A nanobody against a bacterial winged helix-turn-helix regulator

The surface this nanobody covers on its target, a bacterial winged helix-turn-helix transcriptional regulator, consists mostly of helices and a short loop. Nothing here is tested at the bench: structures and effects on binding all come from a model.

Target sequence: MAEKKKAVTEKEAATTCACQKVRMAARAVTRAYDRALRPSGLRSTQFSILVAASVAEGIPLHRLAEILGLERTSLTRNLAAIEREGLIQVTSVDGRTRSVLLTPVGSARLKQALPLWAQAQQTLRARVGEKDWPILDHSLAKLKEVA

Starting nanobody: QVQLVESGGGLVQPGGSLRLSCAASGSVVFVISSGWYRQAPGKQRELVAHIRGNGRAEYADSVKGRFTISRDNAKNTVYLQMNSLKPEDTAVYYCNERQLVAPGGSPGFFGIEDSWGQGTQVTVSS

Predicted complex (target, then binder):
């Protein structure tokens, strides 16, 4: 029997588009982490910046953007906000390269945020389910390779 | 994978000098820290010198004032300048680096790798 070729419809796109599903999931998860982090005064993106700066002291801005998957302009806006609060210091290395250092105030803020993050992480894992978490984690890693 | 290759070891008389090099190859976003360790026969591997990506260096007490660690980021190479060498400095010297790597298949939003070289022999003998 010959296999009948099925035309793609707008209804099929509306219900199955992986790009839209991923975007919706990312927004929902981001909102959940933002809520959990609210007592610390950090949003999820700012938390990620502070974590990276803590692990990689003196990381150059272009490398920080690279590891966070952020456009340079988006990173610059977020850095300006958290520098204004005194959480980081942007310094010039060799007069040409700008780097990020975590300040003592920023380090204290990050330590305050860590248990809030841990709670959000635990809640998300519980929602996904213990047996499904490794599958999700693996799939997310694969999706990062598409770009 | 990041690979580290040590060079510069050899035989030298007491009071002499050697410069060890450790060249890194592979995809590296940022070097968190680099270090030199040594292992003499029958002893455990011990830290000799350590340098962070921000340039801060630390040394074992036994080598302070005699050894200098430095890093040339343009060449992806870390150096150990060893002066006033003593017979007790005889060992296999290993380099180590902690590195941020670009996430590709990694579970985190960035990866951290620890890499080790295969070692270079330093012998200080009259």

Numbering is sequential along each chain, with no antibody scheme. Every change is to the binder, and each variant is compared with the template, the best design up to that point.

The first variant combines p.Asn54Arg, p.Gly104Leu, p.Gly105Gln and p.Ile112Arg, and predicted binding gets worse. In the template, binder Asn54 in CDR2 hydrogen-bonds to target Glu57. In CDR3, Gly104 grazes target Glu145, the Gly105 backbone hydrogen-bonds to it, and Ile112 rests on target Val55. The variant cannot be placed reliably, so its contacts offer no explanation.

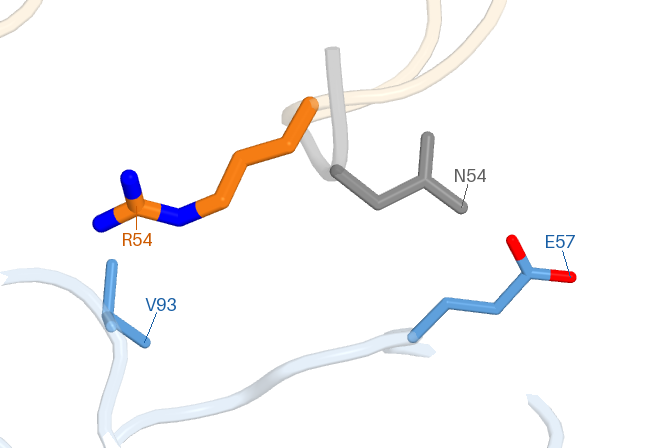
The p.Asn54Arg change near target Glu57 and Val93, with the old side chain gray, the new one orange and target residues blue. Dashes in these pictures mark polar contacts in a single prediction; only those that persist from model to model count as bonds in the text.

Where p.Asn54Ser is made alone, predicted affinity climbs. Serine keeps a hydrogen bond to target Glu57, packs against it and adds a backbone-to-backbone hydrogen bond. The shorter side chain probably lets CDR2 sit closer to the target loop. This variant becomes the template.

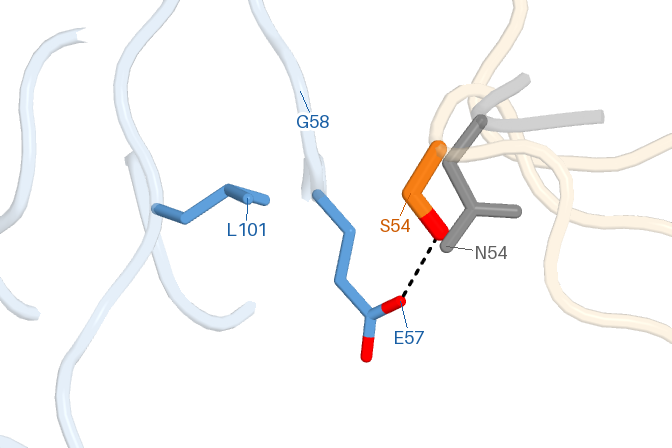
The p.Asn54Ser change with target Glu57, Gly58 and Leu101.

After p.Val29Leu, p.Ala102Arg, p.Pro107Ala and p.Phe109Tyr, computed affinity improves. Three CDR3 positions with no steady contact in the template now engage. Tyr109 hydrogen-bonds to target Ser48 and packs there and on Val51 and Leu68. Ala107 lies against target Asp137, Leu140 and Ala141, with a backbone hydrogen bond to Lys144. Arg102 forms a salt bridge with target Glu66, though close to the like-charged Arg63. In CDR1, Leu29 keeps the backbone bond to target Arg63 but loses valine's packing. Binder Ser106 also gains a hydrogen bond to target Asp137. All four changes are carried forward, with none separately credited.

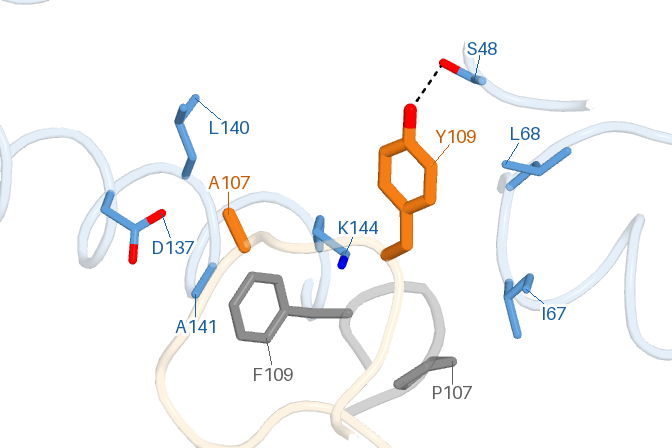
The p.Phe109Tyr and p.Pro107Ala changes, old binder laid onto the new pose, with target Ser48, Leu68, Asp137 and Lys144.

With p.Arg102His, p.Gly105Val, p.Ser106Val and p.Gly108Gln, the binder is predicted to bind more weakly than the template. His102 gives up the salt bridge to target Glu66, Val106 cannot hydrogen-bond to target Asp137, and Val105 loses glycine's faint contacts. Gln108 retains the backbone bond to target Lys144, but binder Ala107 loses its hold on target Leu140, Ala141 and Lys144. Branched side chains may distort this stretch of CDR3.

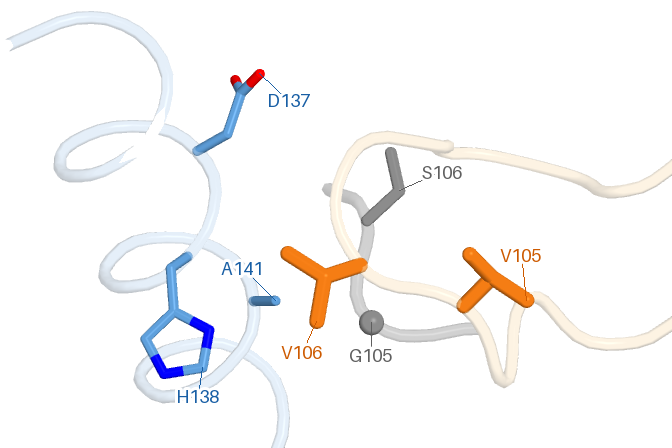
The p.Ser106Val and p.Gly105Val changes with target Asp137, His138 and Ala141.

When p.Phe110Gly is introduced, the modelled complex is far weaker. The ring in CDR3 covers target Val55 and Ile67, whereas glycine makes no lasting contact. Binder Leu100, Ser106 and Ala107 lose contacts too, suggesting that the ring both buries nonpolar surface and braces the loop.

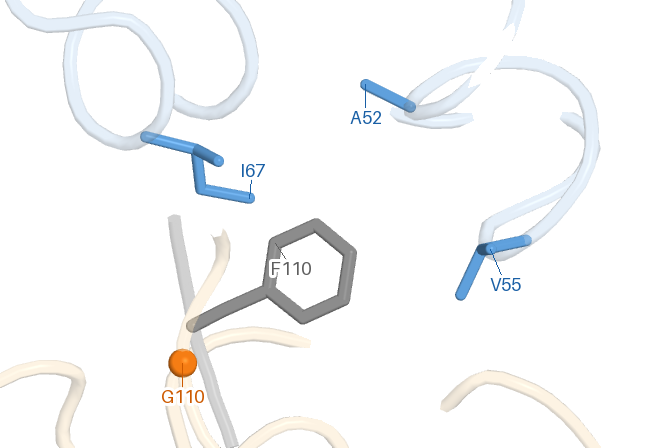
The p.Phe110Gly change with target Ala52, Val55 and Ile67.

The set p.Leu29Val, p.Leu100Ile, p.Ala107Pro and p.Tyr109Phe is predicted to be looser than the template. Three of these restore starting residues. Pro107, which has no backbone NH, only brushes target Asp137 and loses alanine's packing and bond to Lys144. Phe109 leaves target Ser48, Val51 and Leu68 for Ala52. Ile100 shifts from target Ala56 to Ile67, while Val29 keeps the backbone bond to Arg63. The losses at 107 and 109 are plausible causes.

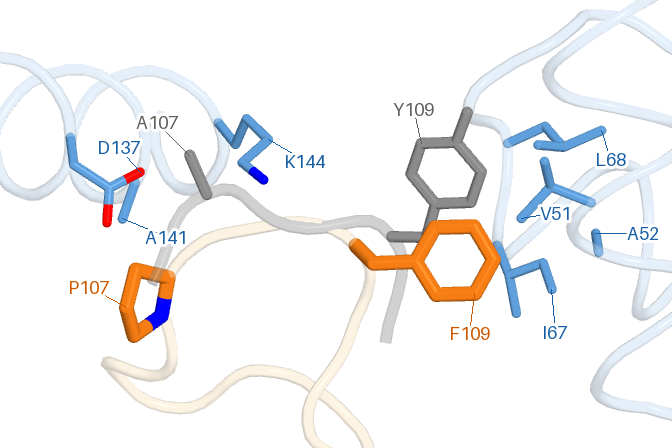
The p.Tyr109Phe and p.Ala107Pro changes with target Ala52, Leu68, Asp137 and Lys144.

When it comes to p.Phe30Tyr, p.Ala57Ile, p.Leu100Met and p.Ile112Val, predicted binding gets better. Tyr30 in CDR1 still packs on target Ala56, Ile59 and Pro60, and its hydroxyl adds hydrogen bonds to the backbone of Glu57 and Gly58. Flexible Met100 spreads over target Ala52, Val55, Ala56 and Ile67, where leucine reaches only Ala56. Binder Leu29 also gains packing on target Ile67. Binder position 57 stays clear of the target and position 112 remains marginal, so Tyr30 and Met100 are the likelier contributors. This becomes the template, with all four changes.

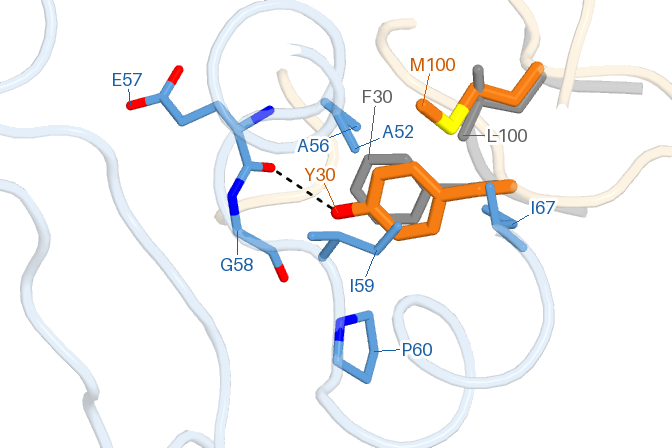
The p.Phe30Tyr and p.Leu100Met changes with target Ala52, Ala56, Glu57, Gly58 and Ile67.

Where p.Ile32Pro, p.Tyr109Arg, p.Phe110Met and p.Val112Ser are made together, expected affinity drops sharply. In the template, binder Ile32 covers target Val55 and Ala56, Tyr109 covers Ser48, Ile67 and Leu68, Phe110 covers Ala52, Val55 and Ile67, and Val112 grazes Val55. No dependable pose emerges for the variant, though losing both rings over this largely nonpolar patch is a reasonable suspect.

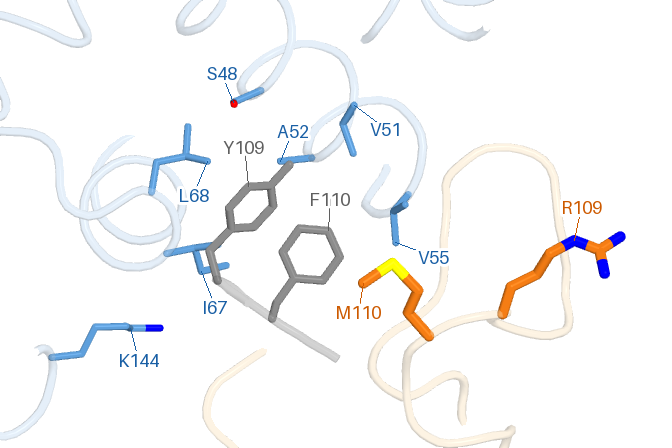
The p.Phe110Met and p.Tyr109Arg changes, laid onto the earlier design's pose, with target Ser48, Val55, Ile67 and Leu68.

Predicted affinity after p.Tyr109Arg alone is greatly reduced. Arginine only skims target Ile67 and Leu68 and no longer packs on Ser48. Binder Ala107 also loses target Ala141, and Phe110 loses Val55. A flexible, charged side chain appears to be a poor substitute for a broad ring here, and nearby target Lys144 may repel it.

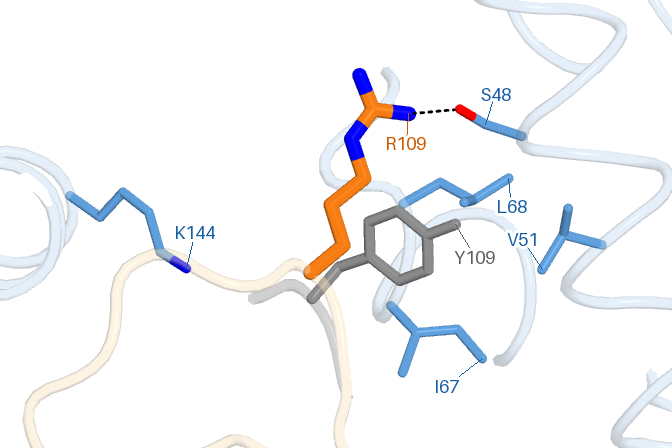
The p.Tyr109Arg change with target Ser48, Ile67, Leu68 and Lys144.

Carrying p.Leu29Glu, p.Ile32Tyr, p.Gly53Ala and p.Tyr109Leu, the nanobody is expected to bind far more weakly than the template. Leu109 reaches target Ser48 and Val51 but not Ile67 or Leu68. Glu29 keeps the backbone bond to target Arg63 and also loses Ile67. Tyr32 and Ala53 touch what their predecessors touch, yet binder Ser54 loses its backbone bond to target Glu57, and Ala107 loses target Leu140 and Ala141. New contacts from binder Arg102 and Gly105 apparently do not compensate.

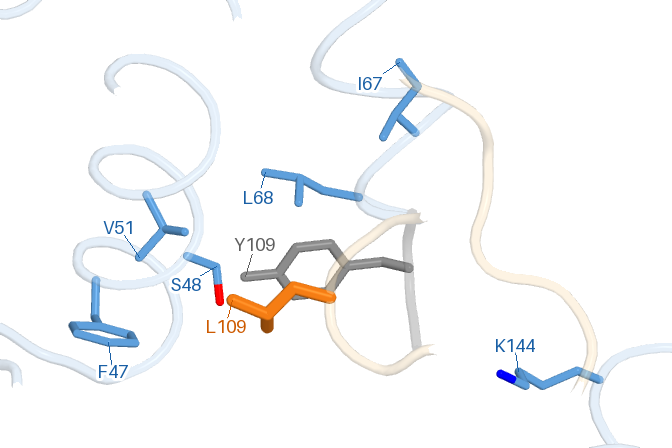
The p.Tyr109Leu change with target Ser48, Val51, Ile67 and Leu68.

When p.Tyr30Val, p.Ser106Lys, p.Gly108Gln and p.Phe110Leu are introduced, the predicted complex is weaker. Val30 packs on target Arg63, abandoning tyrosine's packing and hydrogen bonds along the target loop. Leu110 holds target Val55 and Ile67 but not Ala52. Lys106 gains a backbone bond to target Lys144, and Gln108 keeps one. Binder Leu29 and Met100 both lose target Ile67. The smaller side chains at 30 and 110 probably fill their sites less well.

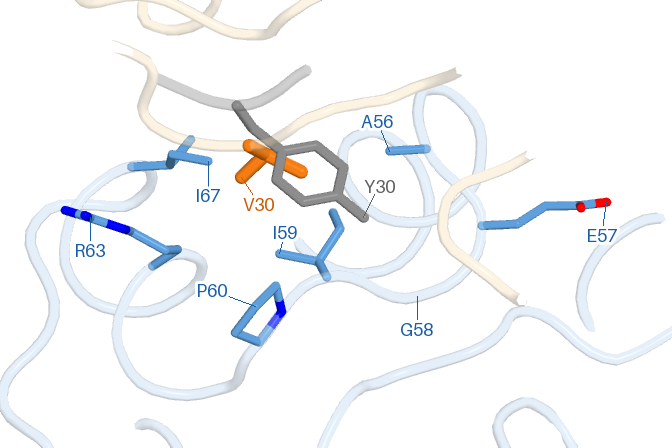
The p.Tyr30Val change with target Ala56, Ile59, Pro60 and Arg63.

The combination of p.Tyr30Asp, p.Arg52Asn, p.Gly53Tyr and p.Tyr109Leu is predicted to be much looser than the template. Asp30 trades the target loop for a salt bridge with Arg63, while binder Asn52 gives up arginine's salt bridge with target Glu57. Tyr53 picks up target Gly58 and Pro60, but Leu109 retains only Leu68. Binder Leu29 loses target Arg63 and Ile67, and Ile32 loses Val55. The new charge pair seems small return for so much lost packing.

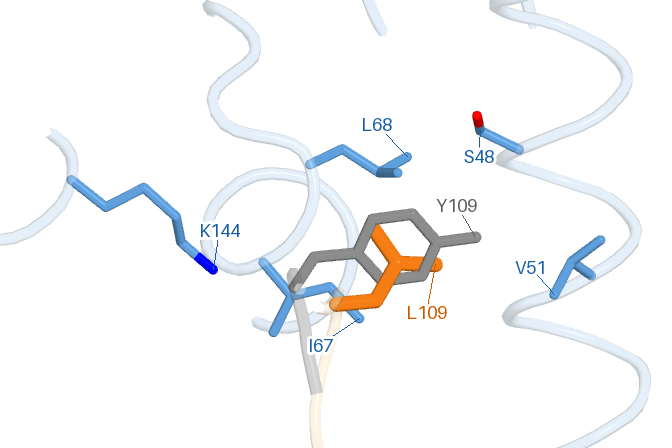
The p.Tyr109Leu change with target Ser48, Ile67 and Leu68.

With p.Tyr30His, p.Arg52Lys, p.Ser106Gly and p.Gly108Asp, modelled binding gets worse. His30 hydrogen-bonds to the backbone of target Ala56 and Gly58 and packs on Ala56 and Ile59, but misses Pro60. Lys52 preserves the salt bridge to target Glu57, Asp108 preserves the backbone bond to Lys144, and Gly106 is as peripheral as serine. Packing on target Glu57 passes from binder Ser54 to Ile32. These modest differences only partly explain the decline.

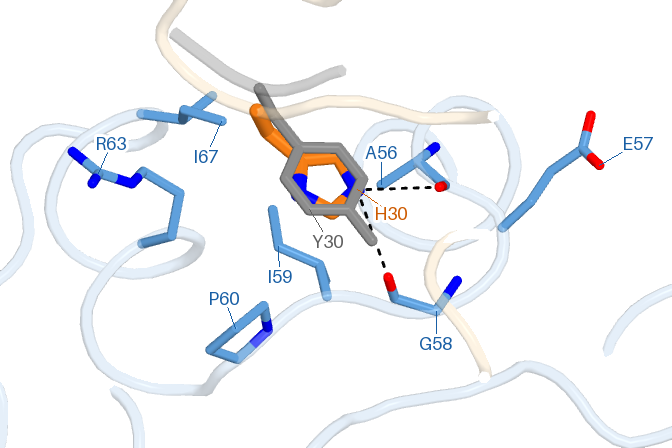
The p.Tyr30His change with target Ala56, Gly58, Ile59 and Pro60.

Where p.Tyr30Phe, p.Arg52Lys, p.Ala107Gly and p.Tyr109Phe are made, computed affinity slips. Phe30 still covers the target loop but has no hydroxyl to bond to its backbone. Lys52 this time touches target Glu57 without a salt bridge. Gly107 keeps only the backbone bond to target Lys144, losing Asp137, Leu140 and Ala141. Phe109 sits on target Ser48 and Val51, away from Ile67 and Leu68. Each change removes a small group, and the costs may add up.

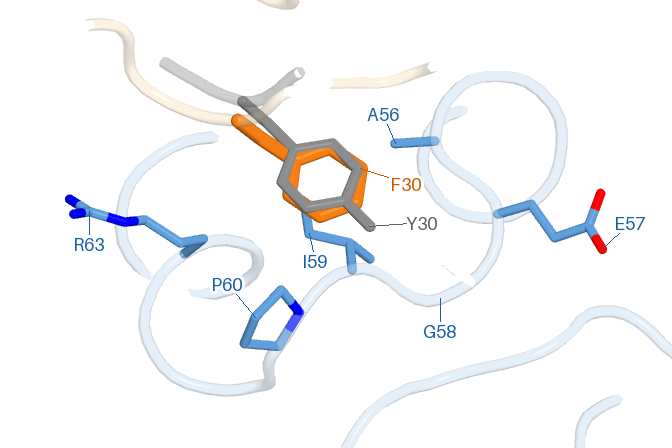
The p.Tyr30Phe change with target Ala56, Glu57, Gly58 and Pro60.

After p.Tyr30Glu, p.Met100Arg, p.Ser106Thr and p.Tyr109Lys, predicted affinity is much reduced. Charges replace three side chains that pack on the target loop and the patch around Val55 and Ile67, while position 106 is peripheral in the template. The model settles on no convincing arrangement, so the cost of burying those charges is only a likely explanation.

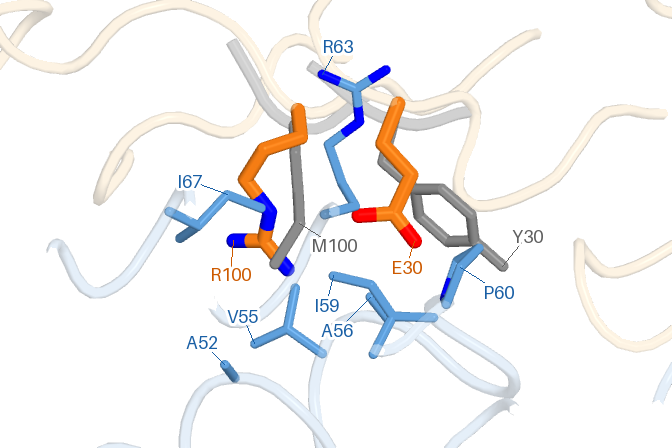
The p.Met100Arg and p.Tyr30Glu changes, laid onto the earlier design's pose, with target Val55, Ala56, Pro60 and Ile67.

With p.Ser106Phe, the binder is expected to bind more weakly than the template. Serine and phenylalanine both just graze target Asp137, Ala141 and Lys144, so the ring gains no packing. The contacts do not account for the decline.

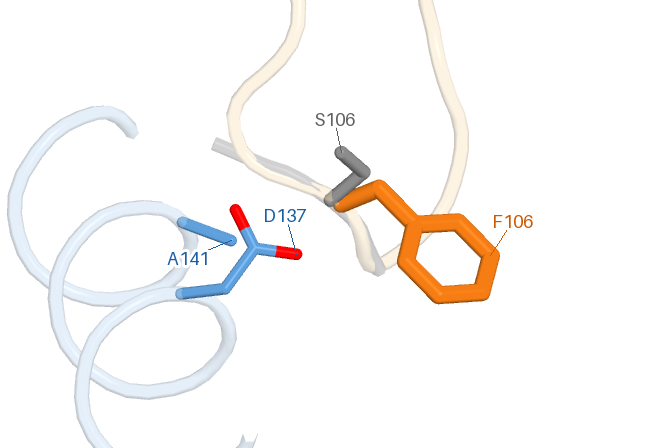
The p.Ser106Phe change with target Asp137 and Ala141.

The best design overall is the seventh variant, which carries p.Val29Leu, p.Phe30Tyr, p.Asn54Ser, p.Ala57Ile, p.Leu100Met, p.Ala102Arg, p.Pro107Ala, p.Phe109Tyr and p.Ile112Val. It is predicted to bind far better than the starting nanobody, with moderate confidence in the modelled interface.

Final sequence: QVQLVESGGGLVQPGGSLRLSCAASGSVLYVISSGWYRQAPGKQRELVAHIRGSGRIEYADSVKGRFTISRDNAKNTVYLQMNSLKPEDTAVYYCNERQMVRPGGSAGYFGVEDSWGQGTQVTVSS

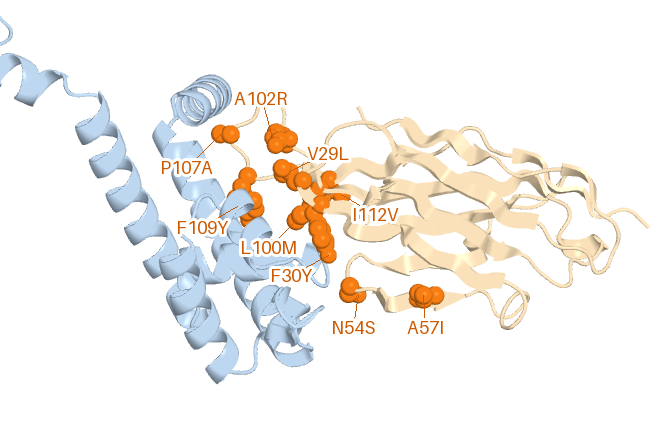
The final complex, target pale blue and binder pale orange, with side chains that differ from the start as orange spheres.

The predictions favor broad, uncharged cover for the target patch formed by Ser48, Ala52, Val55, Ala56, Ile67 and Leu68. Binder Tyr109 and Phe110 supply aromatic rings, supported by nonpolar Leu29, Ile32 and Met100. Along the target loop from Ala56 to Pro60, they favor a ring that also hydrogen-bonds, as binder Tyr30 does, with a small Ser54 and a salt-bridging Arg52 facing target Glu57. Against the target helix bearing Asp137 and Lys144, they favor compact residues, with binder Ala107 and Gly108 bonding through the backbone.

The predictions argue against putting charges on the nonpolar patch, shrinking the rings at binder positions 30, 109 and 110, and adding bulk at 106. Single changes support the preferences at 54, 106, 109 and 110, while the rest are inferred from grouped changes and are less certain.